Q: What are the target and the starting nanobody?

A: The target is a Type I restriction enzyme R protein N-terminal domain-containing protein from Kyrpidia, possibly a single domain of it.

Target: MKMFRPDFYVVRKRVEKSLNMLIRNDIYLFEIDVHERTIAHRLAVYLEKEFSSWNIDCEYNRNGYNPKLINLGSRGERRAYPDIIIHHRGTSSNLLAIEMKKLPTQVDPETDKDKLKQYIRHLDYKFGLFLLLSTSIPGCGISEIEWFDEHGRTLS

Nanobody, numbered sequentially along its chain: QVQLAESGGGLVQAGGSLRLSCAASGRNFRIANMGWFRQAPGKERDFVAGIVAILGTSYYADSVKGRFTITRDNYKNTLYLQMDSLKPEDTAVYYCKGLAKNLLTGEYSDVWGQGTLVTVSS

Backbone model:
């Protein structure tokens, strides 16, 4: 049974509040260039406060009871799990999938966006969010925020 | 070809105030993040204050919290640093830095200004 999934405005405001808390409280982690997983953990802590009726999971590899797999072209099917998801565990109620990437990078961020889009379409997430982070350099923070609808179309 | 230009430095007595400006100019760019840094004689360059442009969130070094305020005018592509309750220890060359995205290529690069001297007399 799918539960009510809030609209984009509500989700965006709650996420932006969480991102503001991340910057204000944990900018040191950006400055010392920790792994995305460390930043994702801190963001997930703030998201739990804003999405208290939802489960917030990092690198979650299930859809219900089954492993999450997506087709990655010539690589075949692979486990695909975003950095953070907002969902109800054990159900098909999937609200938001978040993918994060650090600058500087050798990998085109569009690759990570494509994986996110396939994930949200395949697993029926209402929204996707891509965050491009700048770390280890003066002027750390979040360089891009890009939202996607359930069809992988850019929302803003 | 983004360029940053600082202004507003000078000599001020302890307890006084100054306002620094950093104007960004160029074509086909967006500034993602900006900040102020300073370098006192014989010392390494230190972080002062930063702003995450897309969120409007500012953050500060402990030594300036409560005394300095960073703001940005998105329309003018200009960063400001309001410095109040200045101390002799604030004497330094102040540098503006930005993380710029080239809107034609999508590439990010660091851009630094040339610096503006602030001297705080006791």
């Amino acid at each position: 049974m799918k539960m009510f999934r809030p609209d984009f405005y509500v989700v965006r405001k709650r996420v932006e509040k969480s991102l503001n808390m991340l910057i204000r409280n944990d900018i040191y982690l950006f400055e010392i260039d920790v792994h995305e997983r460390t930043i994702a953990h801190r963001l997930a802590v703030y998201l739990e406060k804003e999405f208290s009726s939802w489960n917030i999971d990092c690198e979650y590899n299930r859809n219900g009871y089954n492993p999450k797999l997506i087709n990655l072209g010539s690589r075949g099917e692979r486990r695909a799990y975003p950095d953070i998801i907002i969902h109800h565990r054990g159900t098909s109620s999937n609200l938001l999938a978040i993918e994060m990437k650090k600058l500087p990078t050798q990998v085109d961020p569009e690759t990570d966006k494509d994986k996110l889009k396939q994930y949200i379409r395949h697993l029926d997430y209402k929204f996707g969010l891509f965050l491009l982070l700048s770390t280890s350099i003066p002027g750390c923070g979040i360089s891009e925020i890009e939202w996607f609808d359930e069809h992988g179309r850019t929302l803003s | 070809q983004v360029q940053l230009a600082e202004s507003g430095g000078g000599l001020v007595q302890a307890g006084g105030s100054l306002r620094l400006s950093c104007a960004a100019s160029g074509r086909n760019f967006r500034i993602a993040n900006m900040g102020w840094f300073r370098q006192a004689p014989g010392k390494e360059r230190d972080f002062v204050a930063g702003i995450v442009a897309i969120l409007g969130t500012s953050y500060y070094a402990d030594s300036v919290k409560g005394r300095f305020t960073i703001t940005r005018d998105n329309y003018k592509n200009t960063l400001y640093l309001q410095m109040d309750s200045l101390k002799p220890e604030d004497t330094a060359v102040y540098y503006c830095k930005g993380l710029a995205k080239n809107l034609l290529t999508g590439e990010y690069s660091d851009v630094w200004g040339q610096g503006t001297l602030v001297t705080v007399s006791s």

Q: Where do they meet?

A: The target presents a helical face bearing Leu19, Ile23 and Ile27, a loop around Pro138, and strands carrying Leu103, Ser134 and Gly141 to Ile145. All structures and changes in binding here are predicted, not measured. Each mutant is compared with the template, the best nanobody so far.

Q: What does Y59I+D110I do?

A: The calculation disfavors it. In CDR2, Tyr59 lies against target Ile27 and hydrogen-bonds to the Cys140 backbone. Isoleucine cannot make that bond and meets Ile23 and Gly139 instead. Ile110 in CDR3 reaches target Ser136, but CDR1 loses hydrogen bonds, so the cost may be shared.

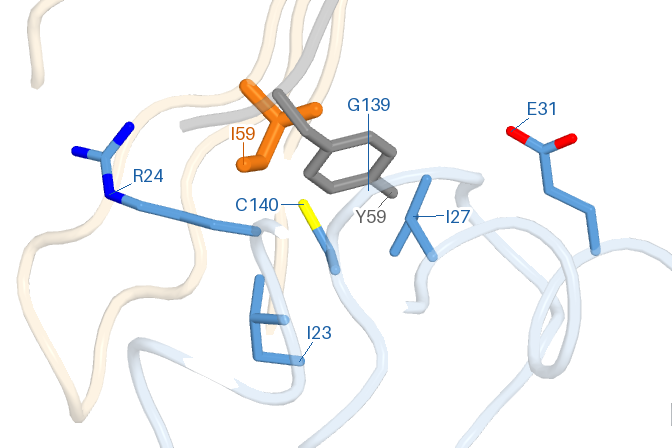
Y59I near target Ile23, Ile27 and Cys140, with the old side chain gray, the new one orange and the target blue. Dashes in these pictures mark polar contacts in a single prediction; some don't hold up in repeat predictions, and the text doesn't count them.

Q: And N33L, in CDR1?

A: It scores far below the template. Asn33 hydrogen-bonds to target Ser134, Ser143 and the Gly139 backbone, which leucine's side chain cannot do. The mutant has no reliable placement on the target.

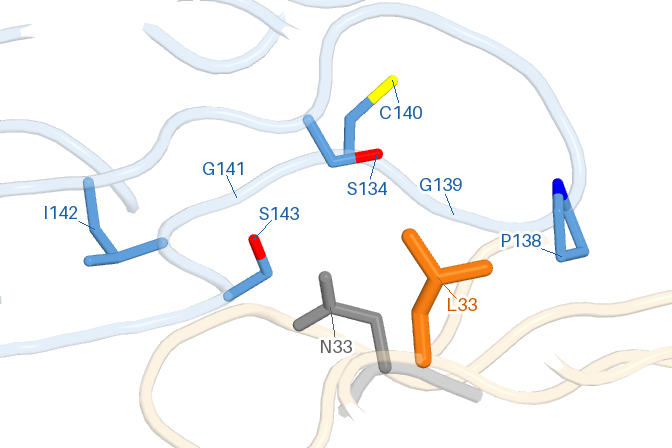
N33L beside target Ser134, Gly139 and Ser143.

Q: How does L99F fare, in CDR3?

A: The modelled interface improves, and this becomes the template. Leu99 only grazes target Ser134 and Ser143, whereas Phe99 rests against Leu103 and Ser134. The larger ring probably fills space that leucine leaves open.

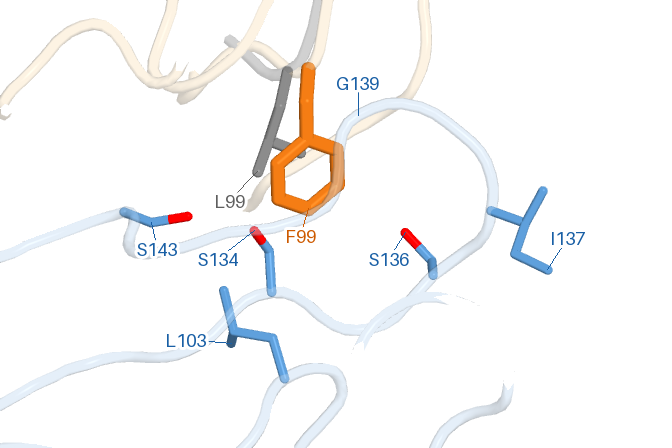
L99F with target Leu103, Ser134 and Ser143.

Q: What about K97Q+F99Q, both in CDR3?

A: This mutant comes out far behind in the prediction. Lys97 lies along target Pro138 and hydrogen-bonds to its backbone, while Gln97 merely brushes it. Polar Gln99 gives up the ring's close fit with target Leu103 and Ser134, and the nanobody shifts. Either loss could contribute.

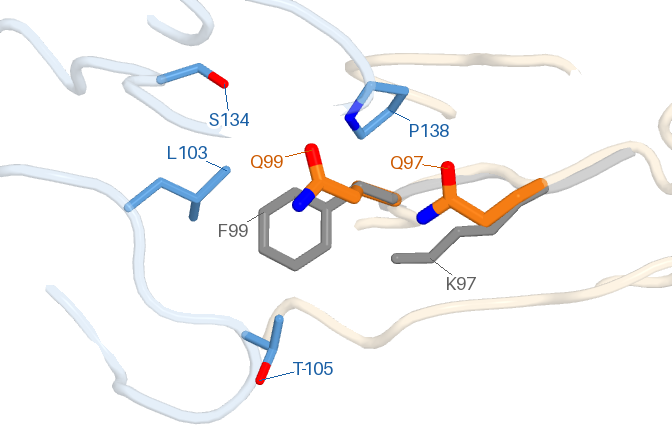
K97Q+F99Q near target Leu103, Ser134 and Pro138, with the old binder laid onto the new pose.

Q: What does N33L do with Phe99 present?

A: It is expected to hurt greatly. The hydrogen bonds from Asn33 to target Ser134 and Gly139 disappear, and Leu33 meets Leu103 and Pro138 in a shifted pose. Binder Val52 also leaves target Ile23.

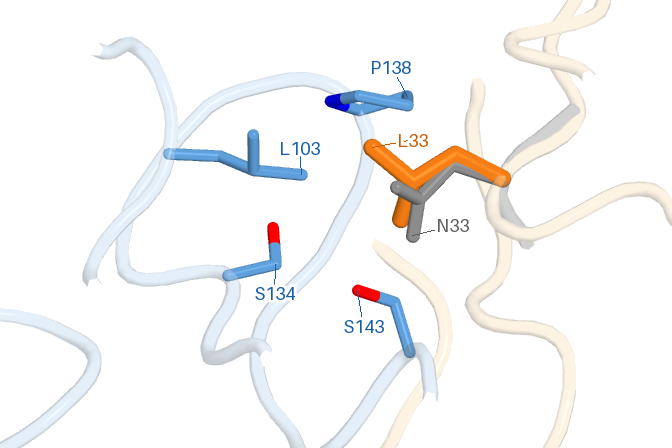
N33L near target Leu103, Ser134 and Pro138, with the old binder laid onto the new pose.

Q: And V52W+L55F, in CDR2?

A: The modelled interface deteriorates sharply, leaving no trustworthy pose. In the template, Val52 nestles against target Ile23 and Ile142, and Leu55 against Leu19 and Ile145. Aromatic rings may be too bulky for this hydrophobic patch, though their separate effects are unknown.

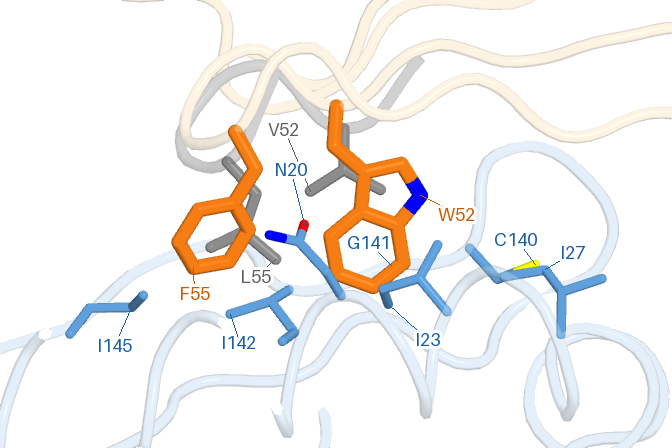
V52W+L55F with target Ile23, Ile142 and Ile145.

Q: How does A32N+Y59F compare?

A: It scores below the template. In CDR1, Asn32 keeps alanine's contact with target Ser143 and adds a hydrogen bond to its backbone, but binder Arg30 loses its own bond there. Phe59 still touches target Ile27 yet lacks the hydroxyl that bonds to Cys140. Both replacements of Tyr59 lose that bond, suggesting it matters, although neither comes alone.

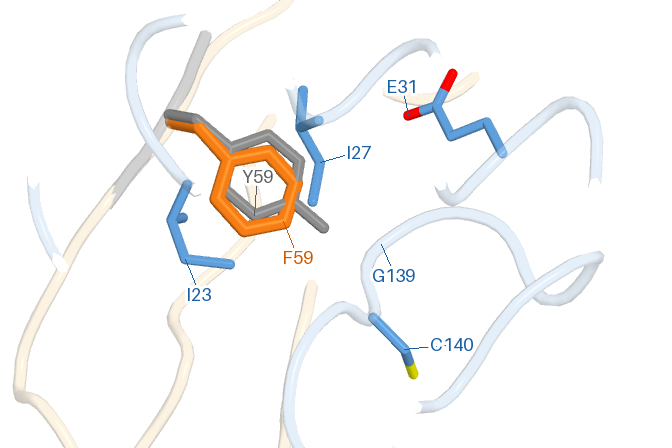
Y59F near target Ile23, Ile27 and Cys140.

Q: What happens with M34Q+D110N?

A: The calculation favors the pair, and both edits carry forward. Gln34 in CDR1 skims target Gly139, where methionine has no steady contact. Position 110 loses its negative charge and trades a faint touch on target Pro138 for one on Ile137. Elsewhere, binder Asn33 gains contact with target Cys140, and framework Phe47 with Pro138, while Lys97 and Trp112 loosen against that proline. The benefit may be an indirect resettling around the loop.

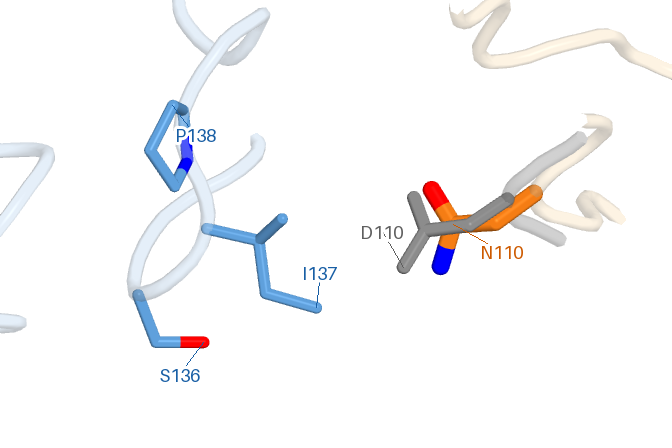
D110N beside target Ser136, Ile137 and Pro138.

Q: What of Q34M+F99L?

A: Restoring these starting residues comes out behind in the prediction. Met34 loses the light contact with target Gly139, and Leu99 only grazes Leu103 and Ser134. That fits the earlier advantage of phenylalanine, without revealing what Gln34 contributes.

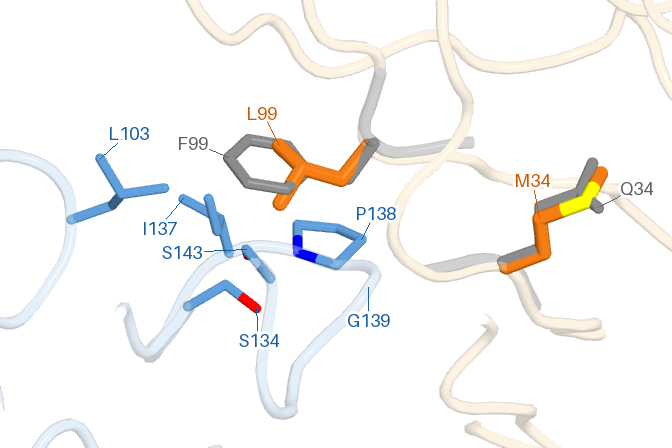
Q34M+F99L with target Leu103, Ser134 and Gly139.

Q: And N33L on the template with Gln34 and Asn110?

A: It is strongly disfavored by the calculation. Here Asn33 touches target Cys140 and hydrogen-bonds to Ser143. Leucine removes that bonding ability, and no dependable pose emerges.

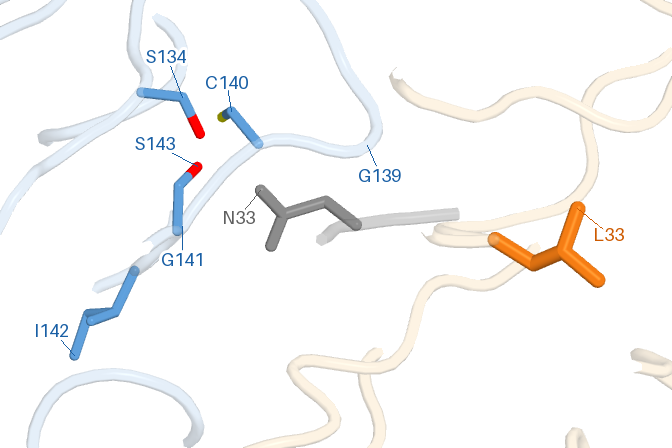
N33L near target Cys140 and Ser143, with the mutant laid onto the earlier design's pose.

Q: What does Y108I do, in CDR3?

A: It scores far below the template. Tyr108 spans target Leu103, Leu132, Ser143 and Glu144, and hydrogen-bonds to the glutamate. Isoleucine has neither the broad ring nor the hydroxyl, which may be why the mutant's placement becomes uncertain.

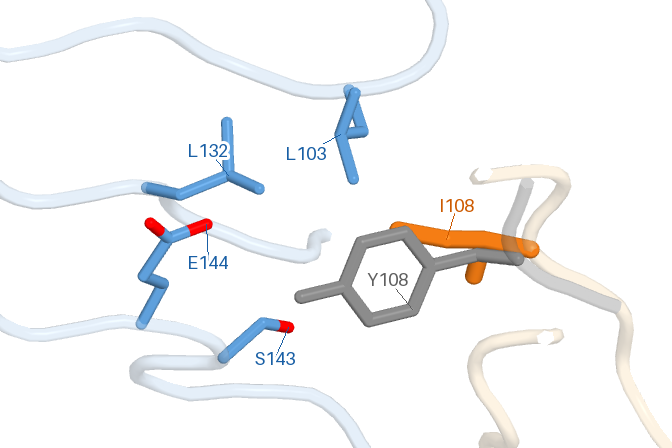
Y108I with target Leu103, Leu132, Ser143 and Glu144.

Q: And R30L+L55V?

A: The pair is expected to hurt badly. In this template, Arg30 of CDR1 forms a salt bridge with target Glu144 and a hydrogen bond to the Ser143 backbone, both beyond leucine's side chain. The shorter Val55 may also struggle to reach target Leu19 and Ile145. With no credible pose, these remain inferences.

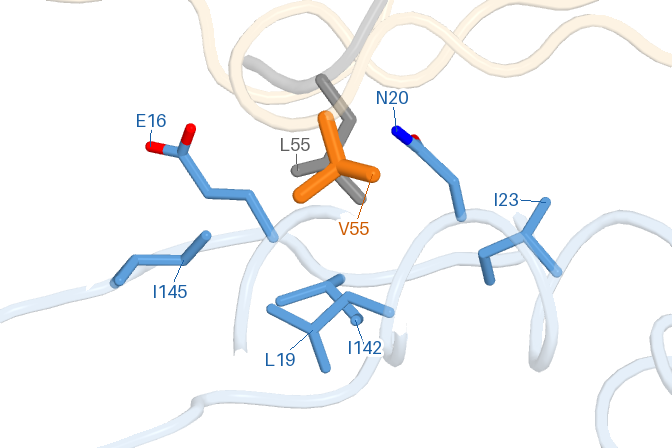
L55V near target Leu19, Ile23 and Ile145.

Q: How does N33L+A53V fare?

A: It comes out ahead in the prediction and becomes the template. Leu33 gives up the hydrogen bond to target Ser143 and settles against Cys140 and Gly141. Position 53 in CDR2 has no steady target contact as either alanine or valine. Since N33L alone fares so poorly on the same template, Val53 makes the difference, but the contacts do not show how. It might reshape the binder's loops to accommodate leucine; A53V alone is untested.

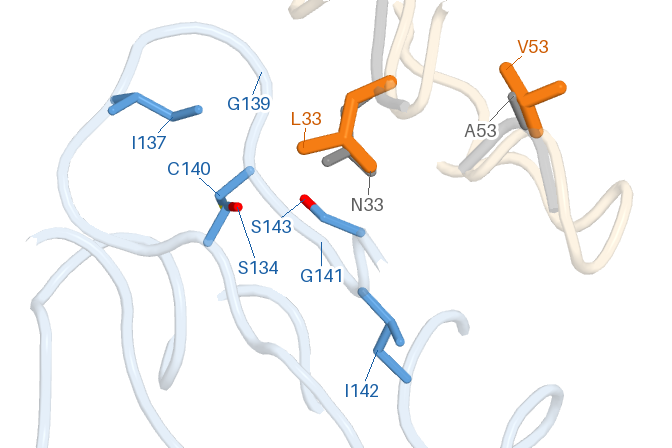
N33L+A53V with target Cys140, Gly141 and Ser143.

Q: What about L33Y+L55I?

A: The modelled interface deteriorates markedly. Tyr33 touches target Gly139 in place of Cys140 and Gly141, perhaps because the ring cannot fit where leucine sits. Ile55 keeps target Leu19 but loses Ile145, and binder Tyr108 no longer lies against target Glu144.

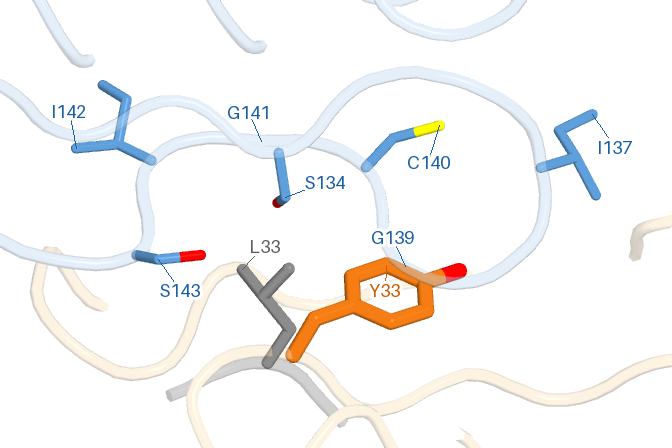
L33Y near target Gly139, Cys140 and Gly141.

Q: And L55I+N110D?

A: This mutant scores well below the template, by a large margin. Ile55 still meets target Leu19 and Ile145, Asp110 loses a faint contact with Ile137, and binder Thr57 loosens against target Asn20. These small changes hardly explain such a drop; isoleucine's different branching or the restored charge could be involved.

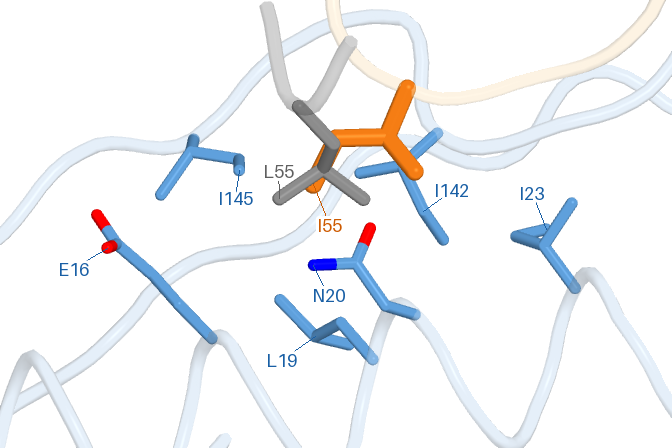
L55I with target Leu19, Asn20 and Ile145.

Q: Which design is best overall?

A: The one carrying N33L+M34Q+A53V+L99F+D110N, which scores far above the start and has a confidently modelled interface.

Final sequence: QVQLAESGGGLVQAGGSLRLSCAASGRNFRIALQGWFRQAPGKERDFVAGIVVILGTSYYADSVKGRFTITRDNYKNTLYLQMDSLKPEDTAVYYCKGFAKNLLTGEYSNVWGQGTLVTVSS

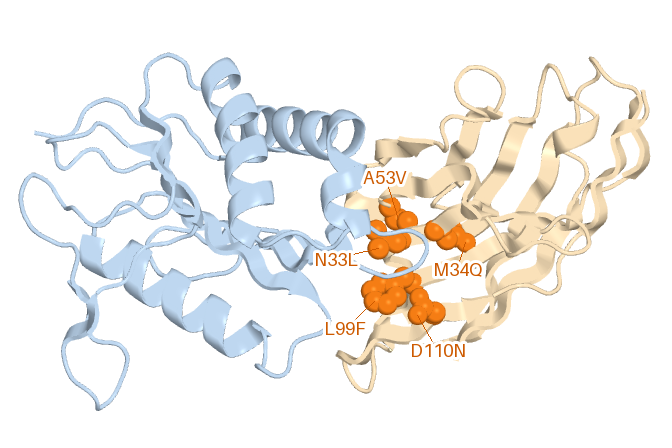
The final complex, with the target pale blue, the binder pale orange and side chains that differ from the start as orange spheres.

Q: What does this target want from a binder?

A: Along its strands, the predictions favor aromatic CDR3 side chains: Phe99 against target Leu103 and Ser134, and Tyr108 covering Leu103 and Leu132 while hydrogen-bonding to Glu144. Binder Lys101 adds a salt bridge to that glutamate.

On the helical side, they favor keeping the aliphatic Val52, Ile54 and Leu55 against target Leu19, Ile23, Ile142 and Ile145, with Thr57 hydrogen-bonding to Asn20. At the target's loop, binder Tyr59 and Lys97 supply hydrogen bonds to the backbone, and framework Phe37 and Trp112 flank Pro138. Binder position 33 suits asparagine, or leucine when accompanied by Val53. Gln34 and Asn110 are favored as a pair.

The calculation disfavors Leu33 without Val53 and isoleucine at 108. Mutants that replace Arg30, Leu55, Tyr59 or Lys97, or add rings at 33 or 52, also fall behind, though always with a second edit that may share the cost.